Substitutions in an antibody Fv against an FeS cluster biogenesis domain-containing protein

The starting design was an antibody Fv that sat with its heavy chain (HC) loops against the strands and a helix of its target, an FeS cluster biogenesis domain-containing protein. The light chain (LC) added a smaller patch. All structures were predictions, and effects on binding were estimated from the computed interfaces rather than measured.

Target sequence: MLTLTENATIAVKSLTEQVSTDTGGLRISEAVAPETGYALAIAGAPEPDDTVVESAGARVFVDRAASIALDDRVLDARVSDDGSVGFALAQQR

Starting design: VH: EVQLVQSGAEVKKPGASVKVSCKASGYTKRISYEHWVRQAPGQGLEWIGGIMEVLGNTKYRRKFQGRVTMTADTSTSTVYMELSSLRSEDTAVYYCTRRNLTLGGGPIDYWGQGTLVTVSS VL: DVQVTQSPSSLSASVGDRVTITCRSSQSLLSFSGRYGLSWYLHKPGKAPQLLIYGASYRASGVPDRFSGSGSGTDFTLTISSLQPEDFATYYCLQDLYLPATFGQGTKVEIK

A model of the two together, with the target as the first chain:
Amino acid sequence: MLTLTENATIAVKSLTEQVSTDTGGLRISEAVAPETGYALAIAGAPEPDDTVVESAGARVFVDRAASIALDDRVLDARVSDDGSVGFALAQQR
Amino acid sequence: EVQLVQSGAEVKKPGASVKVSCKASGYTKRISYEHWVRQAPGQGLEWIGGIMEVLGNTKYRRKFQGRVTMTADTSTSTVYMELSSLRSEDTAVYYCTRRNLTLGGGPIDYWGQGTLVTVSS
Amino acid sequence: DVQVTQSPSSLSASVGDRVTITCRSSQSLLSFSGRYGLSWYLHKPGKAPQLLIYGASYRASGVPDRFSGSGSGTDFTLTISSLQPEDFATYYCLQDLYLPATFGQGTKVEIK
Repeated sequence: MLTLTENATIAVKSLTEQVSTDTGGLRISEAVAPETGYALAIAGAPEPDDTVVESAGARVFVDRAASIALDDRVLDARVSDDGSVGFALAQQR
Repeated sequence: EVQLVQSGAEVKKPGASVKVSCKASGYTKRISYEHWVRQAPGQGLEWIGGIMEVLGNTKYRRKFQGRVTMTADTSTSTVYMELSSLRSEDTAVYYCTRRNLTLGGGPIDYWGQGTLVTVSS
Repeated sequence: DVQVTQSPSSLSASVGDRVTITCRSSQSLLSFSGRYGLSWYLHKPGKAPQLLIYGASYRASGVPDRFSGSGSGTDFTLTISSLQPEDFATYYCLQDLYLPATFGQGTKVEIK
């Protein structure tokens, strides 16, 4: 199952703070073209087949295809001095 | 699947301000960065600044600091660039560009049609 | 600020020629994620810039196979393997790993 670093948890909470529901989170879904990677969106709730990953109040919704592909990965993030956010994937271990 | 439409051409006098809009249509729910780029006659492309729509944070190129303001209206999926204290060298085509944030891949990159701003006495 | 420098500033070539354009950054563009913050754009007068290559070497959707990118660290190359008439344009590299983002000065490709 995808896991989050402490930095990713902070970044996800920052991005989803504007969603006013208790069920909001960051949604990761498979992009149309493989070379474009995974799409990132703010969602108010998970879709029915999403895997839900929770970490210290951060919620990440992973669609079925992405959840299989990311099962052994770690979501990491970096917040820049200007407040912008970037995400990266790493291997677990 | 996203189209960016910018406001129309502007003619301004030195010392005035201009505000250019860039409206996204289509699927706009992805997290994105919006940038503004200009090209003056006979010159290359020049990055002006950017805004992350969902957070509202901005970064500007130093030469524009104090003269440029970028804002976003998430309810209408529109970003704005206002440039003040216009000079003749600010005559250029101004482009907005939207880059959807992705994980593990490259950006999905969209450009507006460009807005000509002419600054003349 | 990170500077990127293109070479050459212009070139002339015939249809079918192999064309290479280089971009050199004042510092490494290797990102936190292990990808490079270096893109290549095509720009024609009256049209918006078009993304060709991102991450130094990945072709954007819909871009013909004749376009390829390579390089690492600070040195990057755009290659057009067989120049076509529609490839007559100005090409720019862009680094956007660090803000402010910076374009190279451009390379004008002219057909003989």

Residues were numbered sequentially along each chain, not by an antibody scheme. HC Leu103 lay among target Ile28, Leu40, Leu75, Phe87, Ala88 and Leu89, with its backbone hydrogen-bonded to that of target Tyr38. HC Ile31 made a similar bond to target Leu40 and also touched target Leu15, Ala41 and Ile42. LC Phe32 rested on target Asp76, Ala77, Arg78 and Ala88. This design was the first baseline, and each mutant was built on and compared with the baseline of the moment.

The first mutant carried HC p.Thr58Asn, in CDR-H2, where threonine grazed target Asp82. Predicted binding was essentially unchanged, and the baseline stayed. Asparagine found no stable partner, and a few nearby contacts with target Asp82 and Ser84 lapsed, suggesting that they contributed little.

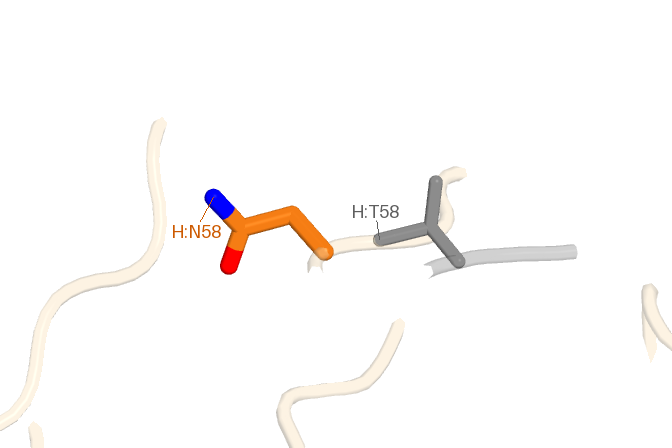
HC p.Thr58Asn, with the old side chain gray and the new one orange; target residues, blue in close-ups, are too distant to appear here. Each close-up shows one of several predicted models, with close polar atoms joined by dashes; the text follows the consensus of the predictions, so the two can differ.

In CDR-H3, HC p.Thr102Val replaced a threonine that hydrogen-bonded to the backbone of target Thr36. The modelled interaction got much stronger, and this mutant became the baseline. Valine lay against target Glu35, HC Arg30 gained a salt bridge to that glutamate, and the HC Gly106 backbone bonded to target Thr36, although some contacts elsewhere faded. Exchanging a hydroxyl for a methyl keeps the branched shape, and may have let the loops settle into a better arrangement.

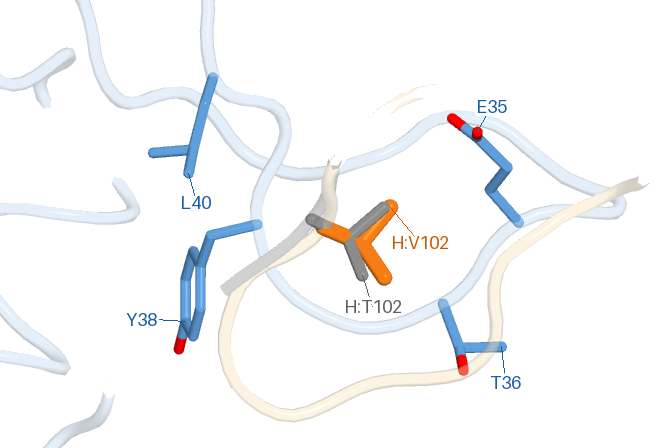
HC p.Thr102Val with target Glu35, Thr36, Tyr38 and Leu40.

HC p.Lys29Ala shortened a CDR-H1 residue whose backbone paired with that of target Ile42. It was predicted to weaken binding greatly and was dropped. Alanine only brushed target Leu40 and Ala41, and HC Arg30 lost its salt bridge. Since alanine can make the same backbone bonds, the lysine side chain probably helped to position the loop.

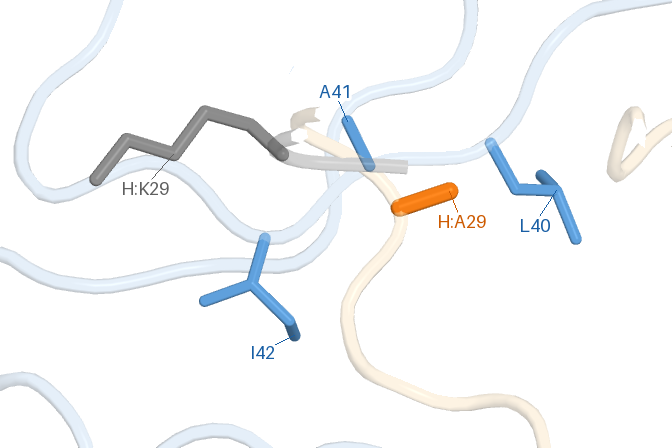
HC p.Lys29Ala with target Leu40, Ala41 and Ile42.

HC p.Lys29Trp put a large ring at the same position beside target Ile42. Predicted binding fell sharply, so lysine stayed. The complex had no reliable pose from which to read contacts, though a rigid, bulky side chain may have been hard for the loop to accommodate.

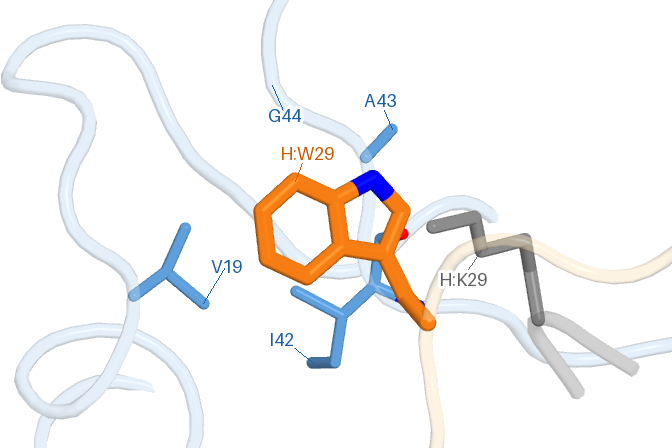
HC p.Lys29Trp with target Val19, Ile42, Ala43 and Gly44.

The next mutant combined HC p.Arg30Gln, p.Leu101Ile and p.Gly106Glu. Besides its salt bridge, the arginine touched target Ala39 and bonded to the target Leu40 backbone; the leucine touched target Leu40, and the glycine bonded to target Thr36. The modelled interaction got much weaker, and none was kept. Glutamine held only the target Ala39 contact, while isoleucine and glutamate made glancing ones. Lost charge pairing was a plausible cause, but the substitutions could not be separated.

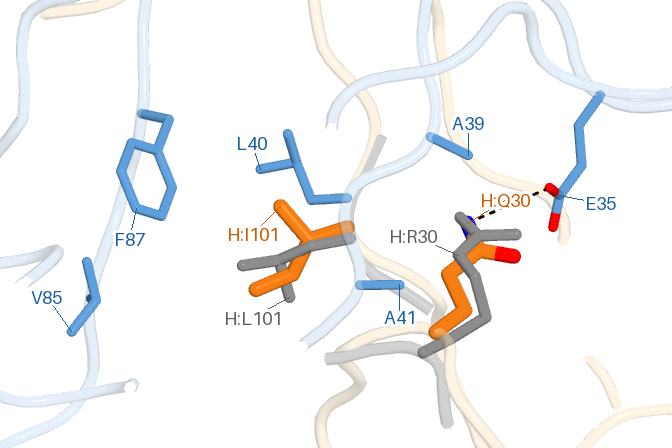
HC p.Arg30Gln and p.Leu101Ile with target Glu35, Ala39, Leu40, Ala41, Val85 and Phe87.

HC p.Tyr33Leu, p.Leu103Glu and p.Gly104Leu also came together. The CDR-H1 tyrosine touched target Ser84 and bonded to the target Val85 backbone, the leucine filled its hydrophobic pocket, and the glycine skimmed target Gly37. This set was predicted to weaken binding severely and was discarded. No dependable pose emerged. Burying a carboxylate among nonpolar side chains is costly, making the glutamate a likely but unproven cause.

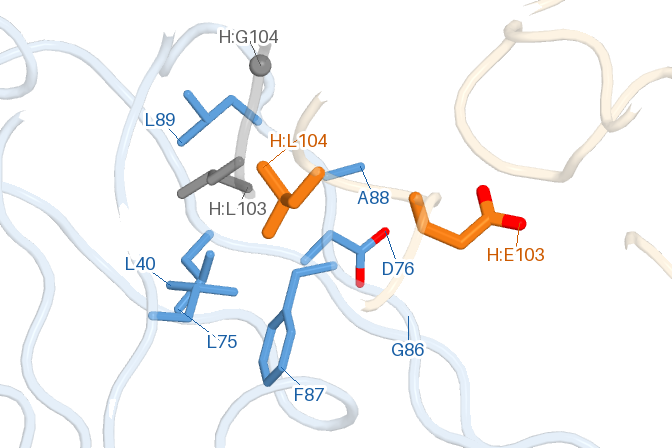
HC p.Leu103Glu and p.Gly104Leu laid onto the baseline pose, with target Leu40, Leu75, Asp76, Gly86, Phe87, Ala88 and Leu89.

Another mutant joined HC p.Ile31Leu and p.Tyr33Leu with LC p.Ser61Gly. The isoleucine lay along target Leu40 to Ile42, the tyrosine met target Ser84 and Val85, and the CDR-L2 serine grazed target Pro34. The modelled interaction got weaker, leaving the baseline in place. HC Leu31 kept its backbone bond and most packing but lost target Ala41, and the other new residues made no lasting contact. Thinner packing along CDR-H1 may have been responsible.

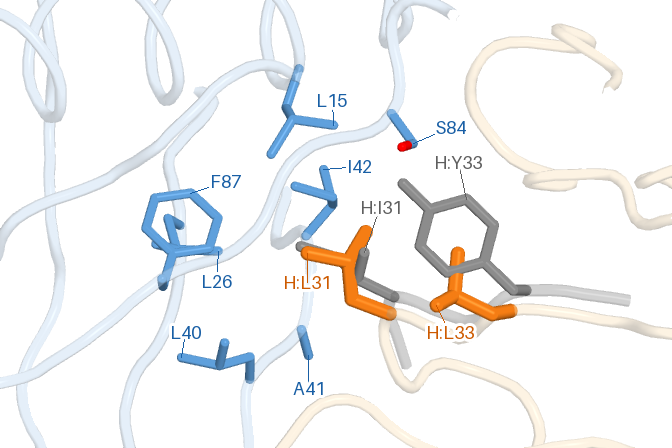
HC p.Ile31Leu and p.Tyr33Leu with target Leu15, Leu26, Leu40, Ala41, Ile42, Ser84 and Phe87.

HC p.Arg30Gly, made alone, removed the side chain that reached target Glu35, Ala39 and Leu40. Much weaker binding was predicted, and arginine was retained. Glycine scarcely met the target, and HC Gly106 traded its backbone pairing with target Thr36 for one with Glu35. The arginine seemed both to supply a charge pair and to steady neighbouring contacts.

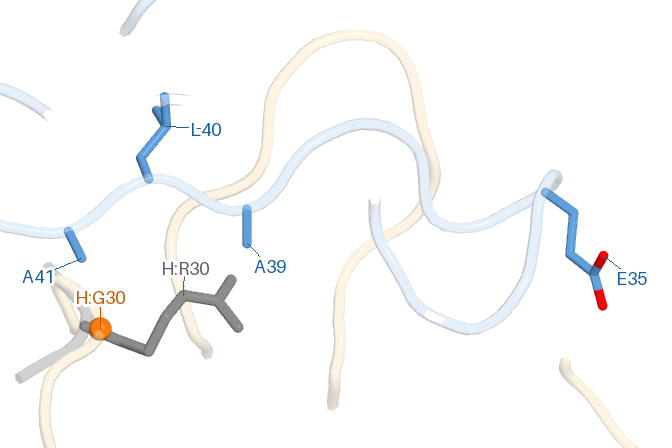
HC p.Arg30Gly with target Glu35, Ala39, Leu40 and Ala41.

HC p.Tyr33Phe and p.Lys59Asp were then tried with LC p.Ser61Gly. The tyrosine bonded to target Val85, while the lysine and serine lightly touched target Asp82 and Pro34, respectively. The modelled interaction got far weaker, and the set was left behind. None of the new residues held a steady contact. Losing the hydroxyl or placing an acid near target Asp82 could have mattered, as could the LC substitution.

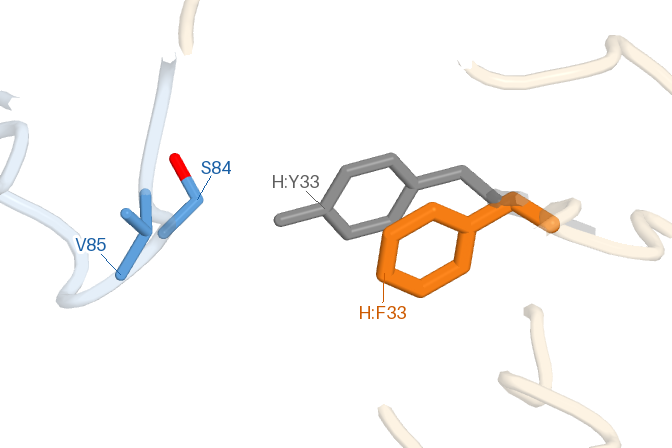
HC p.Tyr33Phe with target Ser84 and Val85.

HC p.Tyr33Met and p.Gly106Thr came with LC p.Leu99Lys. These replaced the tyrosine at target Ser84 and Val85, the glycine at target Thr36, and a CDR-L3 leucine against target Asp82. Predicted binding held about level, so the baseline stood. Methionine still touched target Ser84, threonine kept the backbone bonds and added a side-chain bond to target Thr36, and lysine hardly reached target Asp82. Small gains and losses may have cancelled.

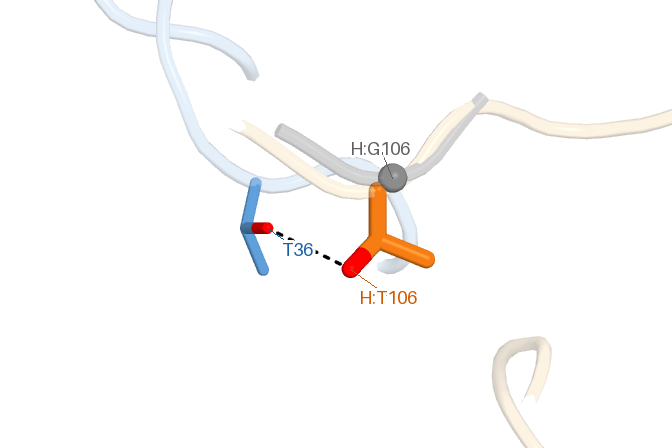
HC p.Gly106Thr with target Thr36.

HC p.Asn100Arg changed a CDR-H3 residue at the fringe of target Glu35. It was predicted to weaken binding substantially and was not kept. The new arginine only brushed target Thr36, while HC Arg30 lost its hold on target Glu35, Ala39 and Leu40. Adding a long cation near an acid had apparently disturbed the existing salt bridge without making another.

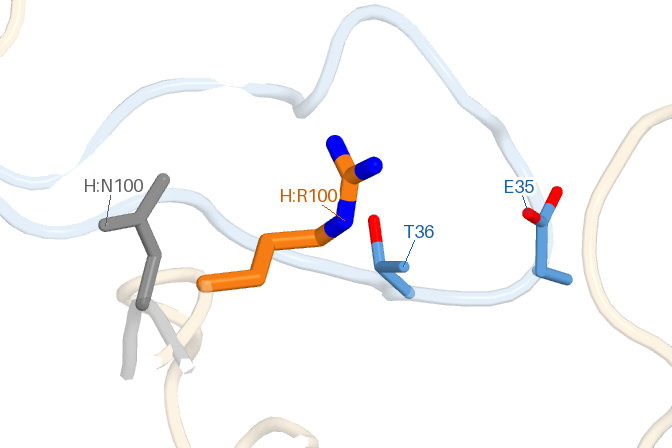
HC p.Asn100Arg with target Glu35 and Thr36.

HC p.Met52Phe was combined with LC p.Ser33Asp and p.Leu99Lys. The CDR-H2 methionine just reached target Leu15, the CDR-L1 serine touched target Ala88, and the leucine touched target Asp82. The modelled interaction got stronger, and all three entered the baseline. Phenylalanine nestled against target Leu15, Ser84 and Val85, aspartate only grazed target Ala88, and lysine lay against target Asp82. HC Tyr33 lost its bond to target Val85, and HC Val102 its contact with target Glu35. The ring plausibly filled spare room between helix and strand, though no mutant isolated its effect.

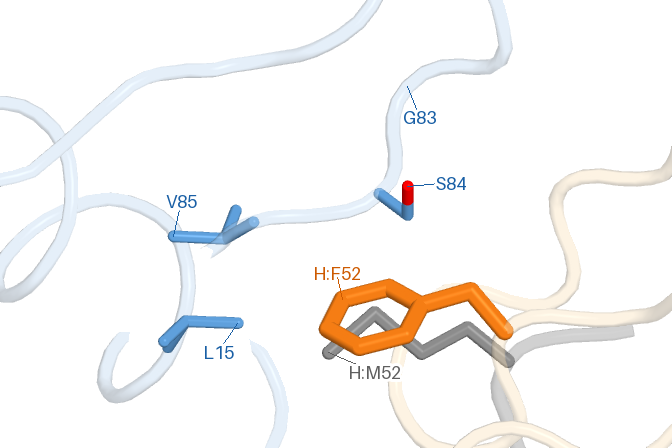
HC p.Met52Phe with target Leu15, Gly83, Ser84 and Val85.

On this baseline, HC p.Leu103Ile moved the branch point of the side chain in the hydrophobic pocket. Little changed in predicted binding, and leucine stayed. Isoleucine kept the backbone bond and target Leu40, Phe87 and Leu89, gaining packing with target Tyr38 while losing target Ile28, Leu75 and Ala88. The pocket appeared to tolerate another nonpolar shape of equal size.

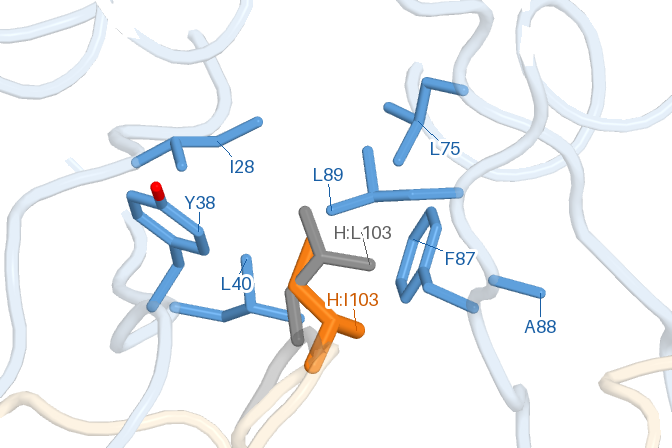
HC p.Leu103Ile with target Ile28, Tyr38, Leu40, Leu75, Phe87, Ala88 and Leu89.

HC p.Arg30Gly recurred in the newer baseline, where arginine still engaged target Glu35, Ala39 and Leu40. The modelled interaction got weaker, and the mutant was set aside. Glycine only skimmed target Leu40, and HC Gly106 again lost its backbone pairing with target Thr36, supporting a role for the arginine in organising this region.

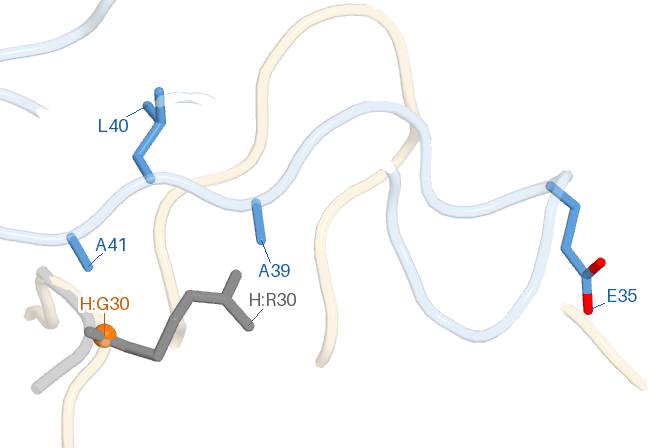
HC p.Arg30Gly beside target Glu35, Ala39, Leu40 and Ala41.

HC p.Asn57Thr, p.Asn100Glu and p.Leu103Ile altered an asparagine bonded to the target Gly83 backbone, the asparagine near target Glu35, and the pocket leucine. Together they were predicted to weaken binding and were not adopted. Threonine bonded to the target Asp82 backbone, isoleucine stayed in the pocket, and glutamate found no partner, while HC Arg30 lost its salt bridge. Because isoleucine alone had been neutral, the other substitutions were likelier causes. That bridge had now broken in mutants with either charge at HC position 100.

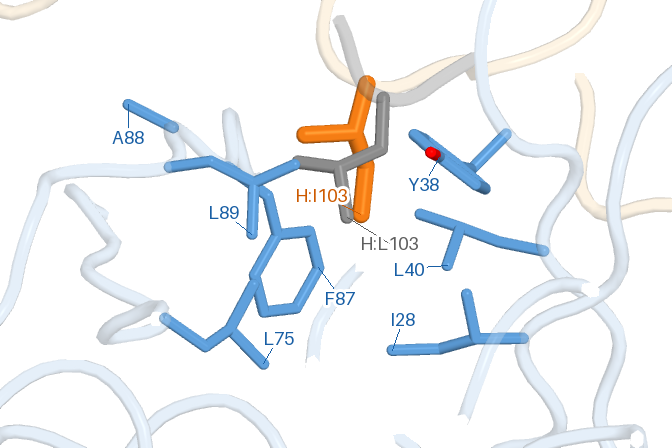
HC p.Leu103Ile in the combined mutant, with target Ile28, Tyr38, Leu40, Leu75, Phe87, Ala88 and Leu89.

The best design overall carried HC p.Met52Phe and p.Thr102Val with LC p.Ser33Asp and p.Leu99Lys. Its interface was modelled with confidence, and its predicted binding was much stronger than that of the starting design.

Final design: VH: EVQLVQSGAEVKKPGASVKVSCKASGYTKRISYEHWVRQAPGQGLEWIGGIFEVLGNTKYRRKFQGRVTMTADTSTSTVYMELSSLRSEDTAVYYCTRRNLVLGGGPIDYWGQGTLVTVSS VL: DVQVTQSPSSLSASVGDRVTITCRSSQSLLSFDGRYGLSWYLHKPGKAPQLLIYGASYRASGVPDRFSGSGSGTDFTLTISSLQPEDFATYYCLQDLYKPATFGQGTKVEIK

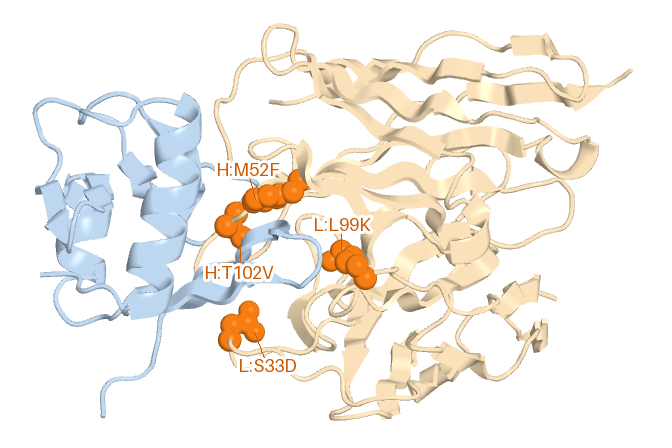
The final complex, with the target pale blue, the binder pale orange and the side chains that differ from the start as orange spheres.

For this target, the predictions favored hydrophobic anchors secured by backbone hydrogen bonds: leucine or isoleucine at HC position 103, in the pocket around target Leu40 and Phe87, and HC Ile31 along target Leu40 to Ile42. They also favored HC Arg30 paired with target Glu35, valine over threonine at HC position 102, and backbone bonding from HC position 106 to target Thr36. An aromatic ring at HC position 52 was favored as part of a combination, while LC Phe32 supplied broad packing but was never varied.

The predictions disfavored removing HC Arg30, replacing HC Lys29 with alanine or tryptophan, and putting arginine at HC position 100. Acids at HC positions 59, 100, 103 and 106, and leucine or phenylalanine at HC position 33, appeared only in combinations with weaker predicted binding, so the case for avoiding each was less certain.